Refining an antibody Fv against the KH domain of ribosomal protein uS3

The target was the type-2 KH domain of uS3, a protein of the small ribosomal subunit, from Saccharolobus solfataricus. The site spanned several strands and their neighbouring loops and helices, and the binder was an antibody Fv. All structures and effects on binding described here were computed, and none was measured.

Target sequence: IDEYLAKQYYNAEYAGVEVLKTPIGTRVIIYAGRPSMIIGRGGRNIKQLAQIFEKVFGLENPQITITNVE

Starting Fv: VH: QVQLVQSGAEVKKPGASVKVSCKASGYNVMKRLIHWVRQAPGQGLEWMGRILLKNGFTKYAPRLQDRVTMTRDTSTSTVYMELSSLRSEDTAVYYCARLSDKGGVYWGQGTTVTVSS VL: DVVMTQSPLSLPVTLGQPASISCKSSQSLVDDDGINRLNWFQQRPGQSPRRLIYWASKRQSGVPDRFSGSGSGTDFTLKISRVEAEDVGVYYCMQNYQSPRTFGQGTRLEIK

Predicted structure:
Amino acid sequence: IDEYLAKQYYNAEYAGVEVLKTPIGTRVIIYAGRPSMIIGRGGRNIKQLAQIFEKVFGLENPQITITNVE
Amino acid sequence: QVQLVQSGAEVKKPGASVKVSCKASGYNVMKRLIHWVRQAPGQGLEWMGRILLKNGFTKYAPRLQDRVTMTRDTSTSTVYMELSSLRSEDTAVYYCARLSDKGGVYWGQGTTVTVSS
Amino acid sequence: DVVMTQSPLSLPVTLGQPASISCKSSQSLVDDDGINRLNWFQQRPGQSPRRLIYWASKRQSGVPDRFSGSGSGTDFTLKISRVEAEDVGVYYCMQNYQSPRTFGQGTRLEIK
């Protein structure tokens, strides 16, 4: 996951990811300096990213939060 | 009050390494990037890289990536910049800084590193 | 790397007169949100730098309104409407559009 995000969001000032299991699924915290590049307009990119985490990386019910580090 | 306090001046010989510390305090220190920028005497500014205190994640300037290492100690809120294989052209003042995109900008006081034979 | 080129490199100015500094980038600094990712810093003698302008034209809190930034794409200008004695120092542009962050060579402002 980290390697994927680092390559995909190189220009978003990507600064790491934290994956936490919760009773209702998986919490994914992404640290970035340009959150809008990851979220996308209307949250479209973040919804697509959640599907990638679920279907490609096997995360259960991924809930994504972007933390601005800039 | 965001504050960045750096370690003291260093004198080194060519081929040695130097490790400069930067103790950070204030609002949201763990989740903000700390940058390192250096300035050779009478010269301009050069960005060296940055690190996040929270997780230690780094990105380095490509020109320096083979010689620079940045680390952190979360218990003391301190970041470190180590530059190896020192040359005379590495003589500079080394700054740590928080460079928010549109928020506050804070610089350490600078650490003079002199490399001479 | 994005190359940042400033002119002039030395700028003697009469007290009370305007000053203008140019910064040109080797590529556009406009991001996907339409923001010009260009910053201006001032370094007074013996001090750490401080930011004057971000996003090409936005003044940092606490910076006097005699400082203004303009421009877009690859061409940017910092203006001081009336130079004061405290404005002596070196001025740098910096891009934060892409890694690595890069600075102009600096413009030394002096009172003549």
């Amino acid at each position: 996951i980290d390697e994927y995000l680092a390559k995909q969001y190189y220009n978003a000032e990507y600064a790491g990811v934290e994956v936490l299991k919760t009773p209702i699924g998986t919490r994914v915290i992404i640290y970035a300096g340009r959150p809008s590049m990851i979220i996308g307009r209307g949250g479209r990119n973040i919804k697509q990213l959640a599907q990638i985490f679920e279907k490609v990386f096997g995360l259960e019910n991924p809930q994504i939060t972007i933390t601005n580090v800039e | 009050q965001v504050q960045l306090v750096q370690s003291g001046a260093e004198v080194k010989k060519p081929g040695a390494s130097v490790k400069v510390s930067c103790k950070a305090s204030g609002y949201n220190v763990m989740k903000r990037l700390i940058h390192w920028v250096r300035q050779a005497p009478g010269q301009g500014l050069e960005w060296m890289g940055r690190i996040l205190l929270k997780n230690g994640f780094t990105k380095y300037a490509p020109r320096l990536q083979d010689r620079v290492t940045m680390t952190r100690d979360t218990s003391t809120s301190t970041v470190y910049m180590e530059l190896s294989s020192l040359r005379s052209e590495d003589t500079a003042v080394y700054y740590c800084a928080r460079l928010s995109d549109k928020g506050g900008v804070y610089w350490g006081q600078g650490t003079t590193v002199t490399v001479s034979s | 790397d994005v190359v940042m080129t400033q002119s002039p490199l030395s700028l003697p100015v009469t007290l009370g007169q305007p000053a203008s500094i140019s910064c040109k980038s080797s590529q556009s600094l406009v991001d996907d949100d339409g923001i010009n990712r260009l910053n201006w810093f001032q370094q007074r003698p013996g001090q750490s730098p401080r930011r004057l302008i971000y996003w090409a034209s936005k003044r940092q809190s606490g910076v006097p309104d005699r400082f203004s930034g303009s421009g877009s794409g690859t061409d940017f200008t910092l203006k001081i409407s009336r130079v004061e004695a405290e404005d002596v120092g070196v001025y740098y542009c910096m891009q934060n559009y892409q890694s690595p962050r890069t600075f102009g060579q600096g413009t030394r402002l002096e009172i003549k």

Numbering is sequential along each chain and follows no antibody scheme. Binder residues are marked VH or VL, and unmarked residues belong to the target. The site offered packing surfaces at Y10, Y14 to G16, Y31, M37 and V69, along with the charges of E13, R34 and E70. Each trial was built on and compared with the best design so far, called the parent.

The first trial was VH L33→R, in CDR-H1. The leucine lay against V69 and E70 and shared a backbone hydrogen bond with V69. The variant probably ranked lower, and the parent stayed. The arginine formed a salt bridge with E13, but the backbone bond moved to E70, and VH R32 and VH H35 lost hydrogen bonds to N68 and E70, respectively. The new charge pair may not have repaid this rearrangement.

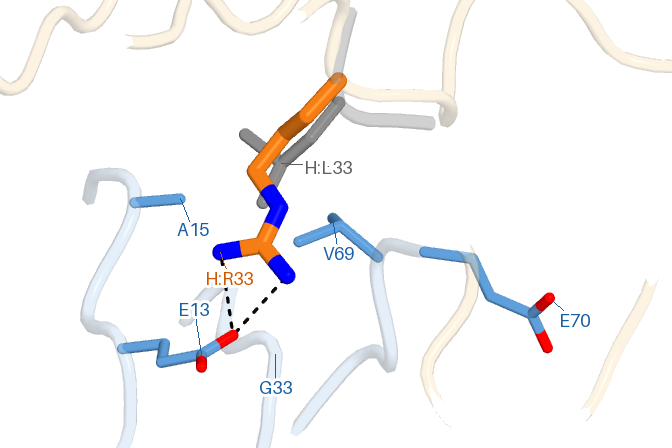
VH L33→R near target E13, V69 and E70, with the old side chain gray, the new one orange and target residues blue. These views use one predicted model apiece and draw its polar contacts as dashes; the discussion ignores those that don't recur across predictions.

VL N96→S/R101→Y altered CDR-L3, where the asparagine's backbone bonded to R34 and the arginine formed a salt bridge with E70. Predicted affinity was lower, and the pair was dropped. The serine kept the backbone bond, while the tyrosine hydrogen-bonded to E13. Giving up a positive charge near two glutamates was a plausible cost.

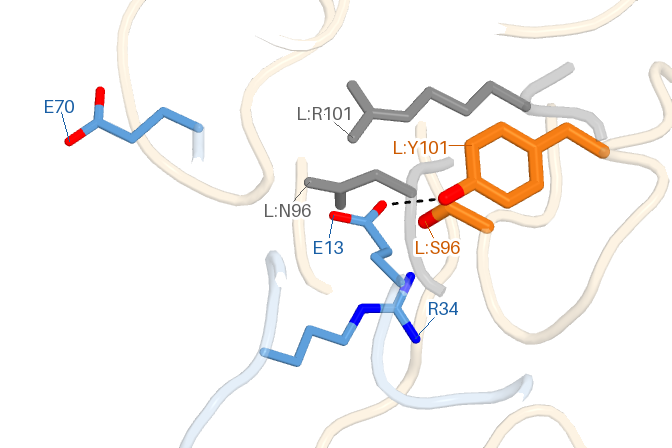
VL N96→S/R101→Y with target E13, R34 and E70.

Next came VH L52→A/S100→N. The CDR-H2 leucine rested on Y31 and V69, and the CDR-H3 serine only grazed E70. This design ranked far lower and was discarded. It could not be placed reliably on the target, so no new contacts could be read. Shortening the leucine may have removed important hydrophobic packing, though the trial did not separate the substitutions.

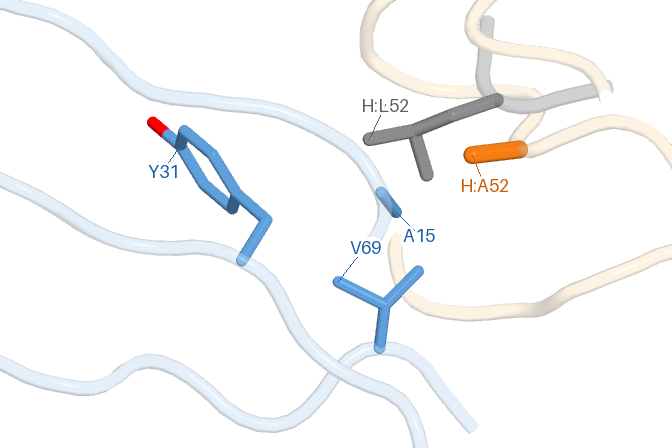
VH L52→A with target A15, Y31 and V69.

VL R37→W/R101→Y replaced two arginines, one in CDR-L1 lying against the like-charged R34, the other paired with E70. The variant was predicted to bind more weakly and was not kept. The tryptophan covered R34 and M37, and the tyrosine met E13, but the E70 salt bridge was gone. Both designs carrying VL Y101 also lost CDR-H1 hydrogen bonds to N68 and V69, casting suspicion on their shared substitution.

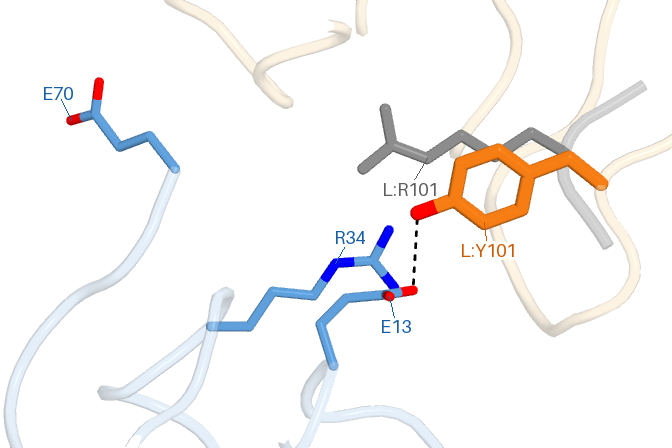
VL R101→Y with target E13, R34 and E70.

VH F57→Y/VL N96→S changed a CDR-H2 ring lying across Y14, A15 and G16, together with the residue whose backbone bonded to R34. Predicted affinity was higher, and this became the parent. Both new residues made the same contacts as the old ones, so the contacts did not explain the gain.

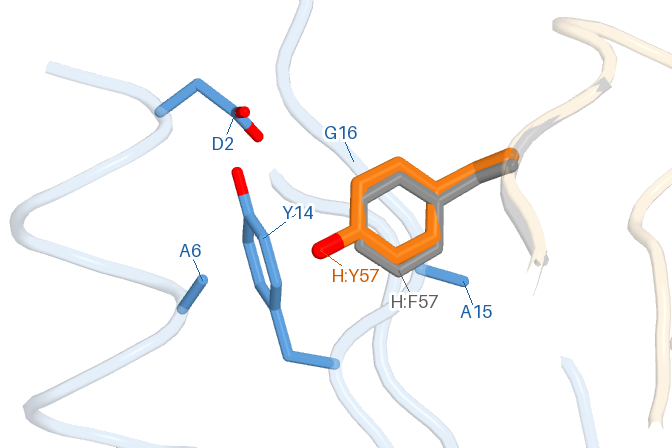
VH F57→Y with target Y14, A15 and G16.

The following trial was VH R50→Y/VL Y97→W. The CDR-H2 arginine had a salt bridge with E13 and a hydrogen bond to the Y14 backbone, and the CDR-L3 tyrosine bonded to R34 through its own backbone. The design ranked slightly higher, and both substitutions were carried forward. Those hydrogen bonds survived, while VH Y50 lay against E13 and VL W97 reached M37. Broader packing apparently made up for the lost salt bridge.

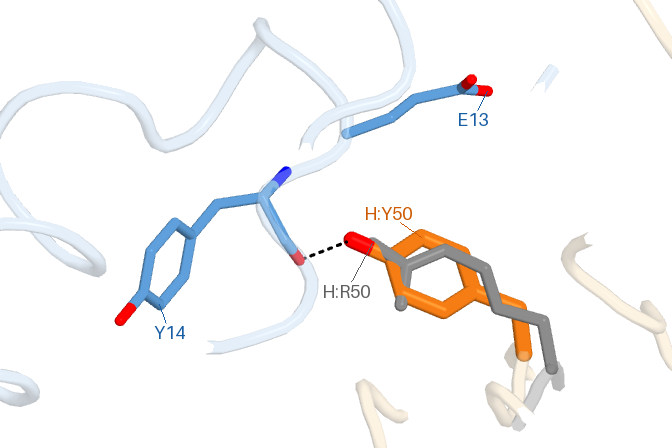
VH R50→Y with target E13 and Y14.

VH Y57→S exchanged the ring over Y14, A15 and G16 for a small polar side chain. This was expected to reduce affinity, so the tyrosine stayed. The serine touched A15 and hydrogen-bonded to the G16 backbone but no longer reached Y14. Alanine and glycine leave a flat surface, which a ring probably covered better than a serine could.

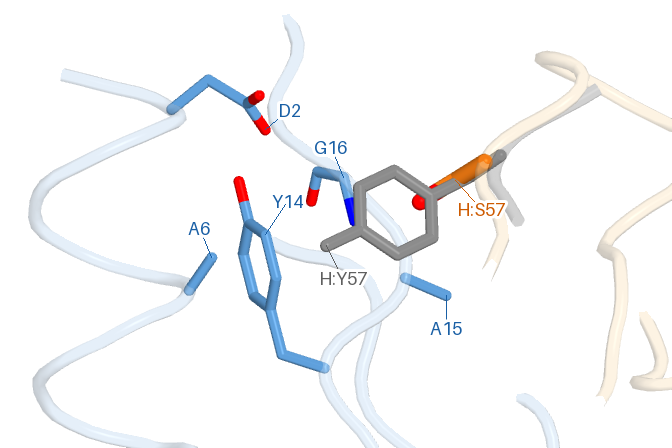
VH Y57→S with target Y14, A15 and G16.

In VH D101→R/VL Q60→E, the original CDR-H3 aspartate paired with R34, sat near the like charges of E13 and E70, and bonded to E70 through its backbone. The CDR-L2 glutamine had no lasting target contact. The variant ranked lower and was set aside. The arginine formed salt bridges with both glutamates but now faced the positive R34, and VH R32 lost contacts with E70. In this mixed cluster, reversing a charge seemed to trade one repulsion for another.

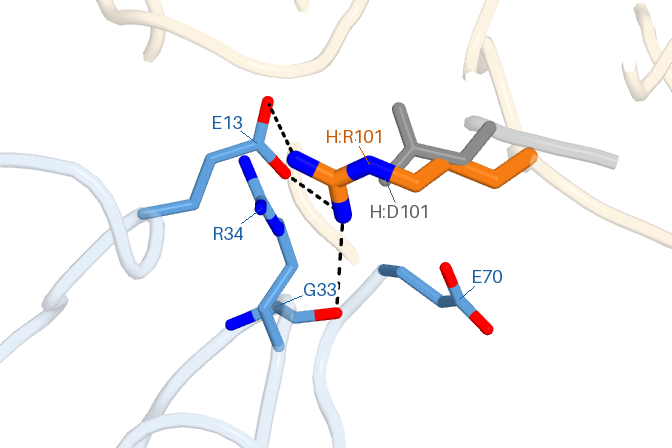
VH D101→R with target E13, R34 and E70.

VH K31→I/VL D33→L put hydrophobic residues into CDR-H1 and CDR-L1. The lysine had brushed T67, N68 and V69, and the aspartate had hydrogen-bonded to S36. Predicted affinity was slightly lower, leaving the parent in place. The isoleucine remained just as peripheral, and the leucine only skimmed S36. A polar bond seemed to have been surrendered for little packing.

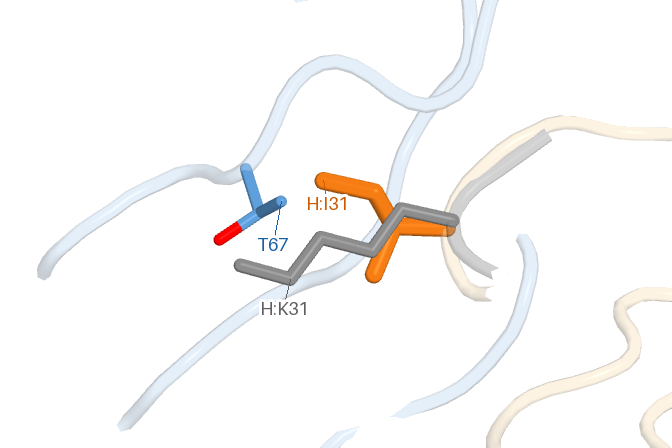
VH K31→I with target T67.

VH Y57→F/VL W97→Y restored two starting residues, replacing the tyrosine over Y14 to G16 and the tryptophan touching R34 and M37. The design ranked about the same, and the parent was retained. The phenylalanine covered the same patch, while VL Y97 kept the R34 bond but lost M37. This hinted that the earlier gains owed more to VL S96 and VH Y50, although the two reversions could also have offset each other.

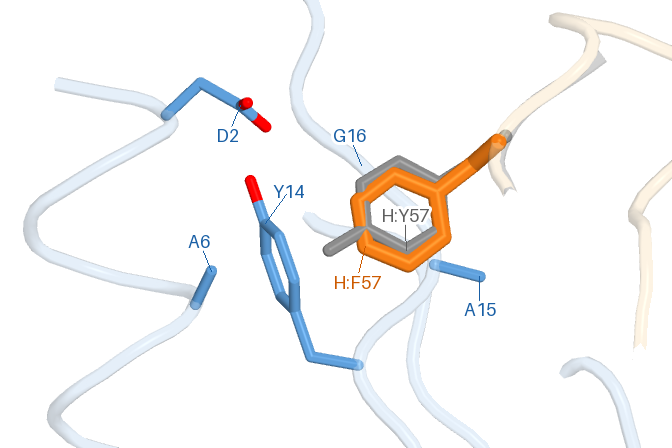
VH Y57→F with target Y14, A15 and G16.

VH Y50→R/D101→S changed the tyrosine contacting E13 and Y14 and the aspartate contacting R34 and E70. By the model, this variant was less likely to bind, and it was dropped. The arginine bonded to the Y14 backbone without recovering its E13 salt bridge, and the serine scarcely reached E70. Losing either the ring's packing or the charge pair with R34 could have been responsible.

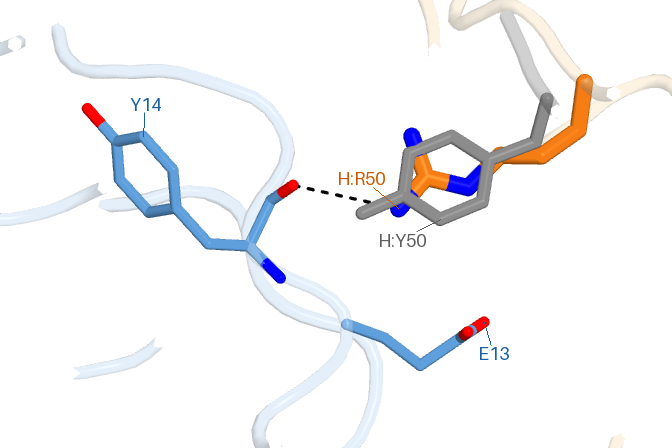
VH Y50→R with target E13 and Y14.

VL S99→F enlarged a CDR-L3 residue that sat against Y10 and bonded to N11 through its backbone. The design was predicted to bind more weakly, so the serine remained. The phenylalanine preserved both contacts, but VH S100 lost its packing with E70 and VH D101 its salt bridge with R34. The added bulk may have shifted the fit elsewhere in the interface.

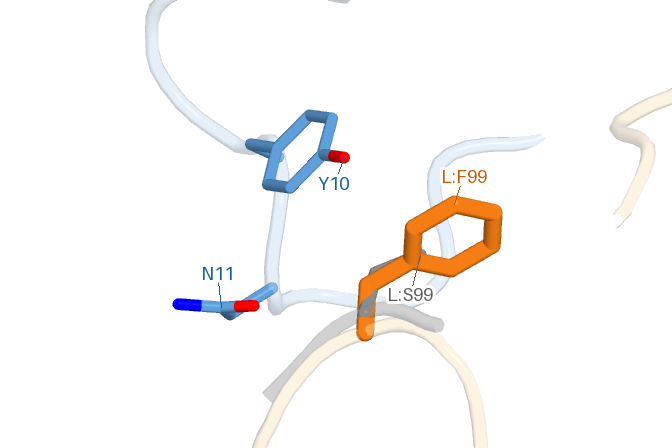
VL S99→F with target Y10 and N11.

VL D33→T/S99→N replaced the aspartate bonded to S36 and the same serine beside Y10 and N11. Predicted affinity was far lower, and neither substitution was kept. The threonine hardly met S36. The asparagine bonded to the Y10 backbone in place of the serine's contacts, while VH K59 lost its hold on Y10. Disturbing two parts of the site at once might account for the size of the drop.

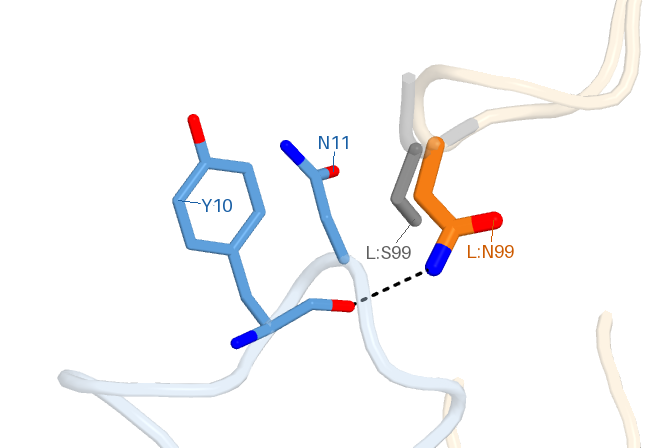
VL S99→N with target Y10 and N11.

VH K31→M revisited the lysine at the fringe of T67, N68 and V69. Predicted affinity was essentially unchanged, and the parent stood. The methionine reached Y31, while VL W97 lost its backbone bond to R34. Extra packing at this edge appeared to bring no net benefit.

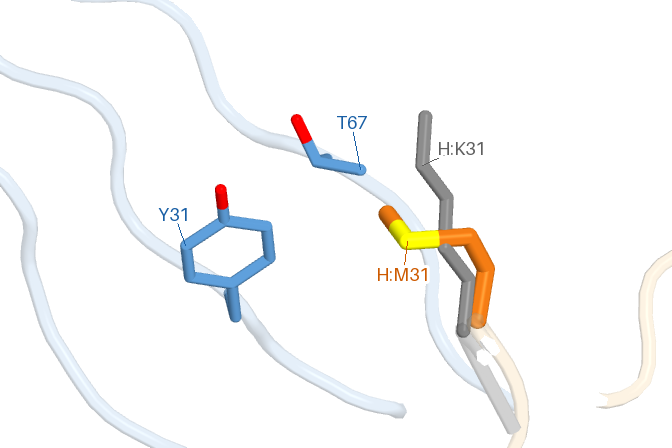
VH K31→M with target Y31 and T67.

VH Y50→N/L99→K changed the tyrosine at E13 and Y14, along with a CDR-H3 leucine in glancing contact with E70. The variant ranked far lower and was rejected. The lysine gained a salt bridge with E70, but the asparagine made no stable contact, and VH L52 lost touch with A15. Removing the ring was a likely cost, though stripping water from the new lysine could also have contributed.

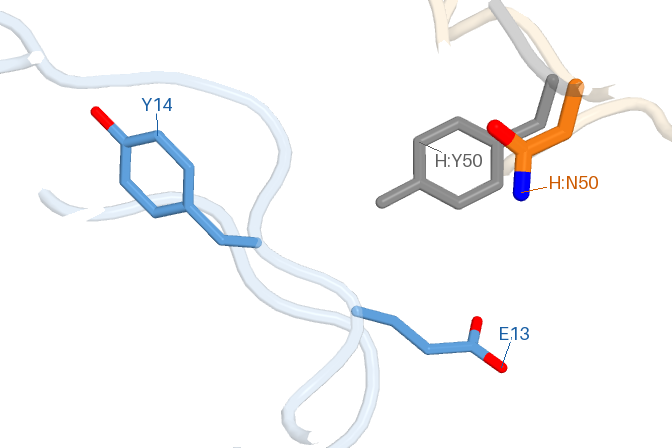
VH Y50→N with target E13 and Y14.

VH S100→N was then tried alone, at a serine that in this parent lay against E70. The design was predicted to bind slightly more tightly and became the parent. The asparagine also lay against E70, and VL W97 lost its bond to R34, so the contacts offered no clear reason. The result did point to VH L52→A as the cause of the earlier large drop, although the parent had changed since then.

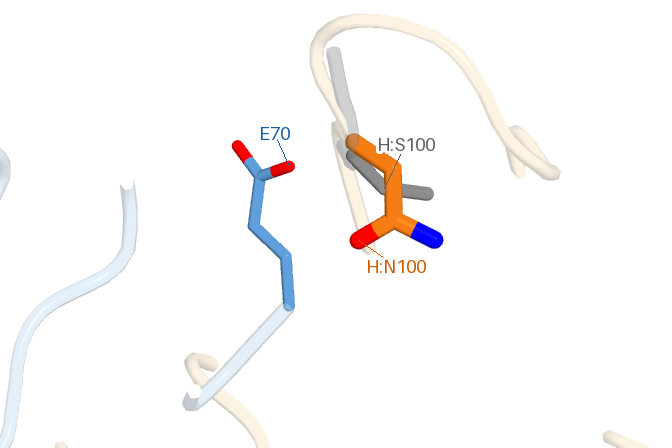
VH S100→N with target E70.

VL R37→W, on its own, replaced the arginine next to R34. The variant ranked about level with the parent and was not adopted. The tryptophan removed the like-charge pairing and covered R34 and M37, but VH K59 lost Y10 and VL Q98 lost N11, perhaps cancelling the benefit. This strengthened the inference that VL R101→Y had been the costly half of the earlier pair.

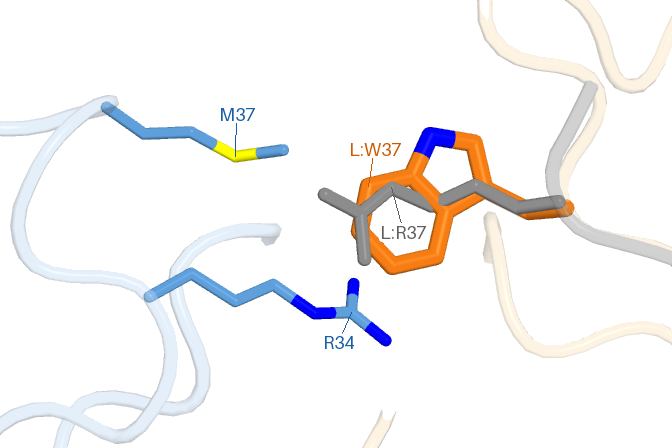
VL R37→W with target R34 and M37.

The best design overall carried VH R50→Y/F57→Y/S100→N and VL N96→S/Y97→W. It ranked far higher than the starting Fv, and its interface was predicted with moderate confidence.

Final Fv: VH: QVQLVQSGAEVKKPGASVKVSCKASGYNVMKRLIHWVRQAPGQGLEWMGYILLKNGYTKYAPRLQDRVTMTRDTSTSTVYMELSSLRSEDTAVYYCARLNDKGGVYWGQGTTVTVSS VL: DVVMTQSPLSLPVTLGQPASISCKSSQSLVDDDGINRLNWFQQRPGQSPRRLIYWASKRQSGVPDRFSGSGSGTDFTLKISRVEAEDVGVYYCMQSWQSPRTFGQGTRLEIK

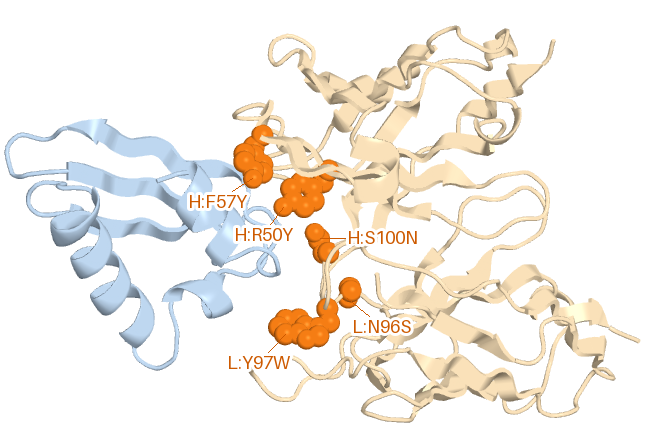
The final complex, with the target pale blue, the binder pale orange and side chains that differ from the start as orange spheres.

For this target, the predictions favored broad packing from CDR-H2: a tyrosine at VH 50 against E13 and the Y14 backbone, a leucine at VH 52 against A15, Y31 and V69, and an aromatic ring at VH 57 across Y14 to G16. VH R32 and VH L33 held the backbone from N68 to E70. Around the charged cluster, the preferred designs kept aspartate at VH 101 and arginine at VL 101, with asparagine slightly ahead of serine at VH 100. They also had small serines at VL 96 and VL 99, beside R34 and Y10 respectively, and an aromatic residue at VL 97.

The predictions tolerated methionine at VH 31 and tryptophan at VL 37 without rewarding either. Although much of the evidence came from paired substitutions, they argued against shrinking the CDR-H2 packing residues, enlarging VL S99, replacing VL D33 or VL R101, and adding salt bridges to E13 or E70 at the expense of contacts already in place.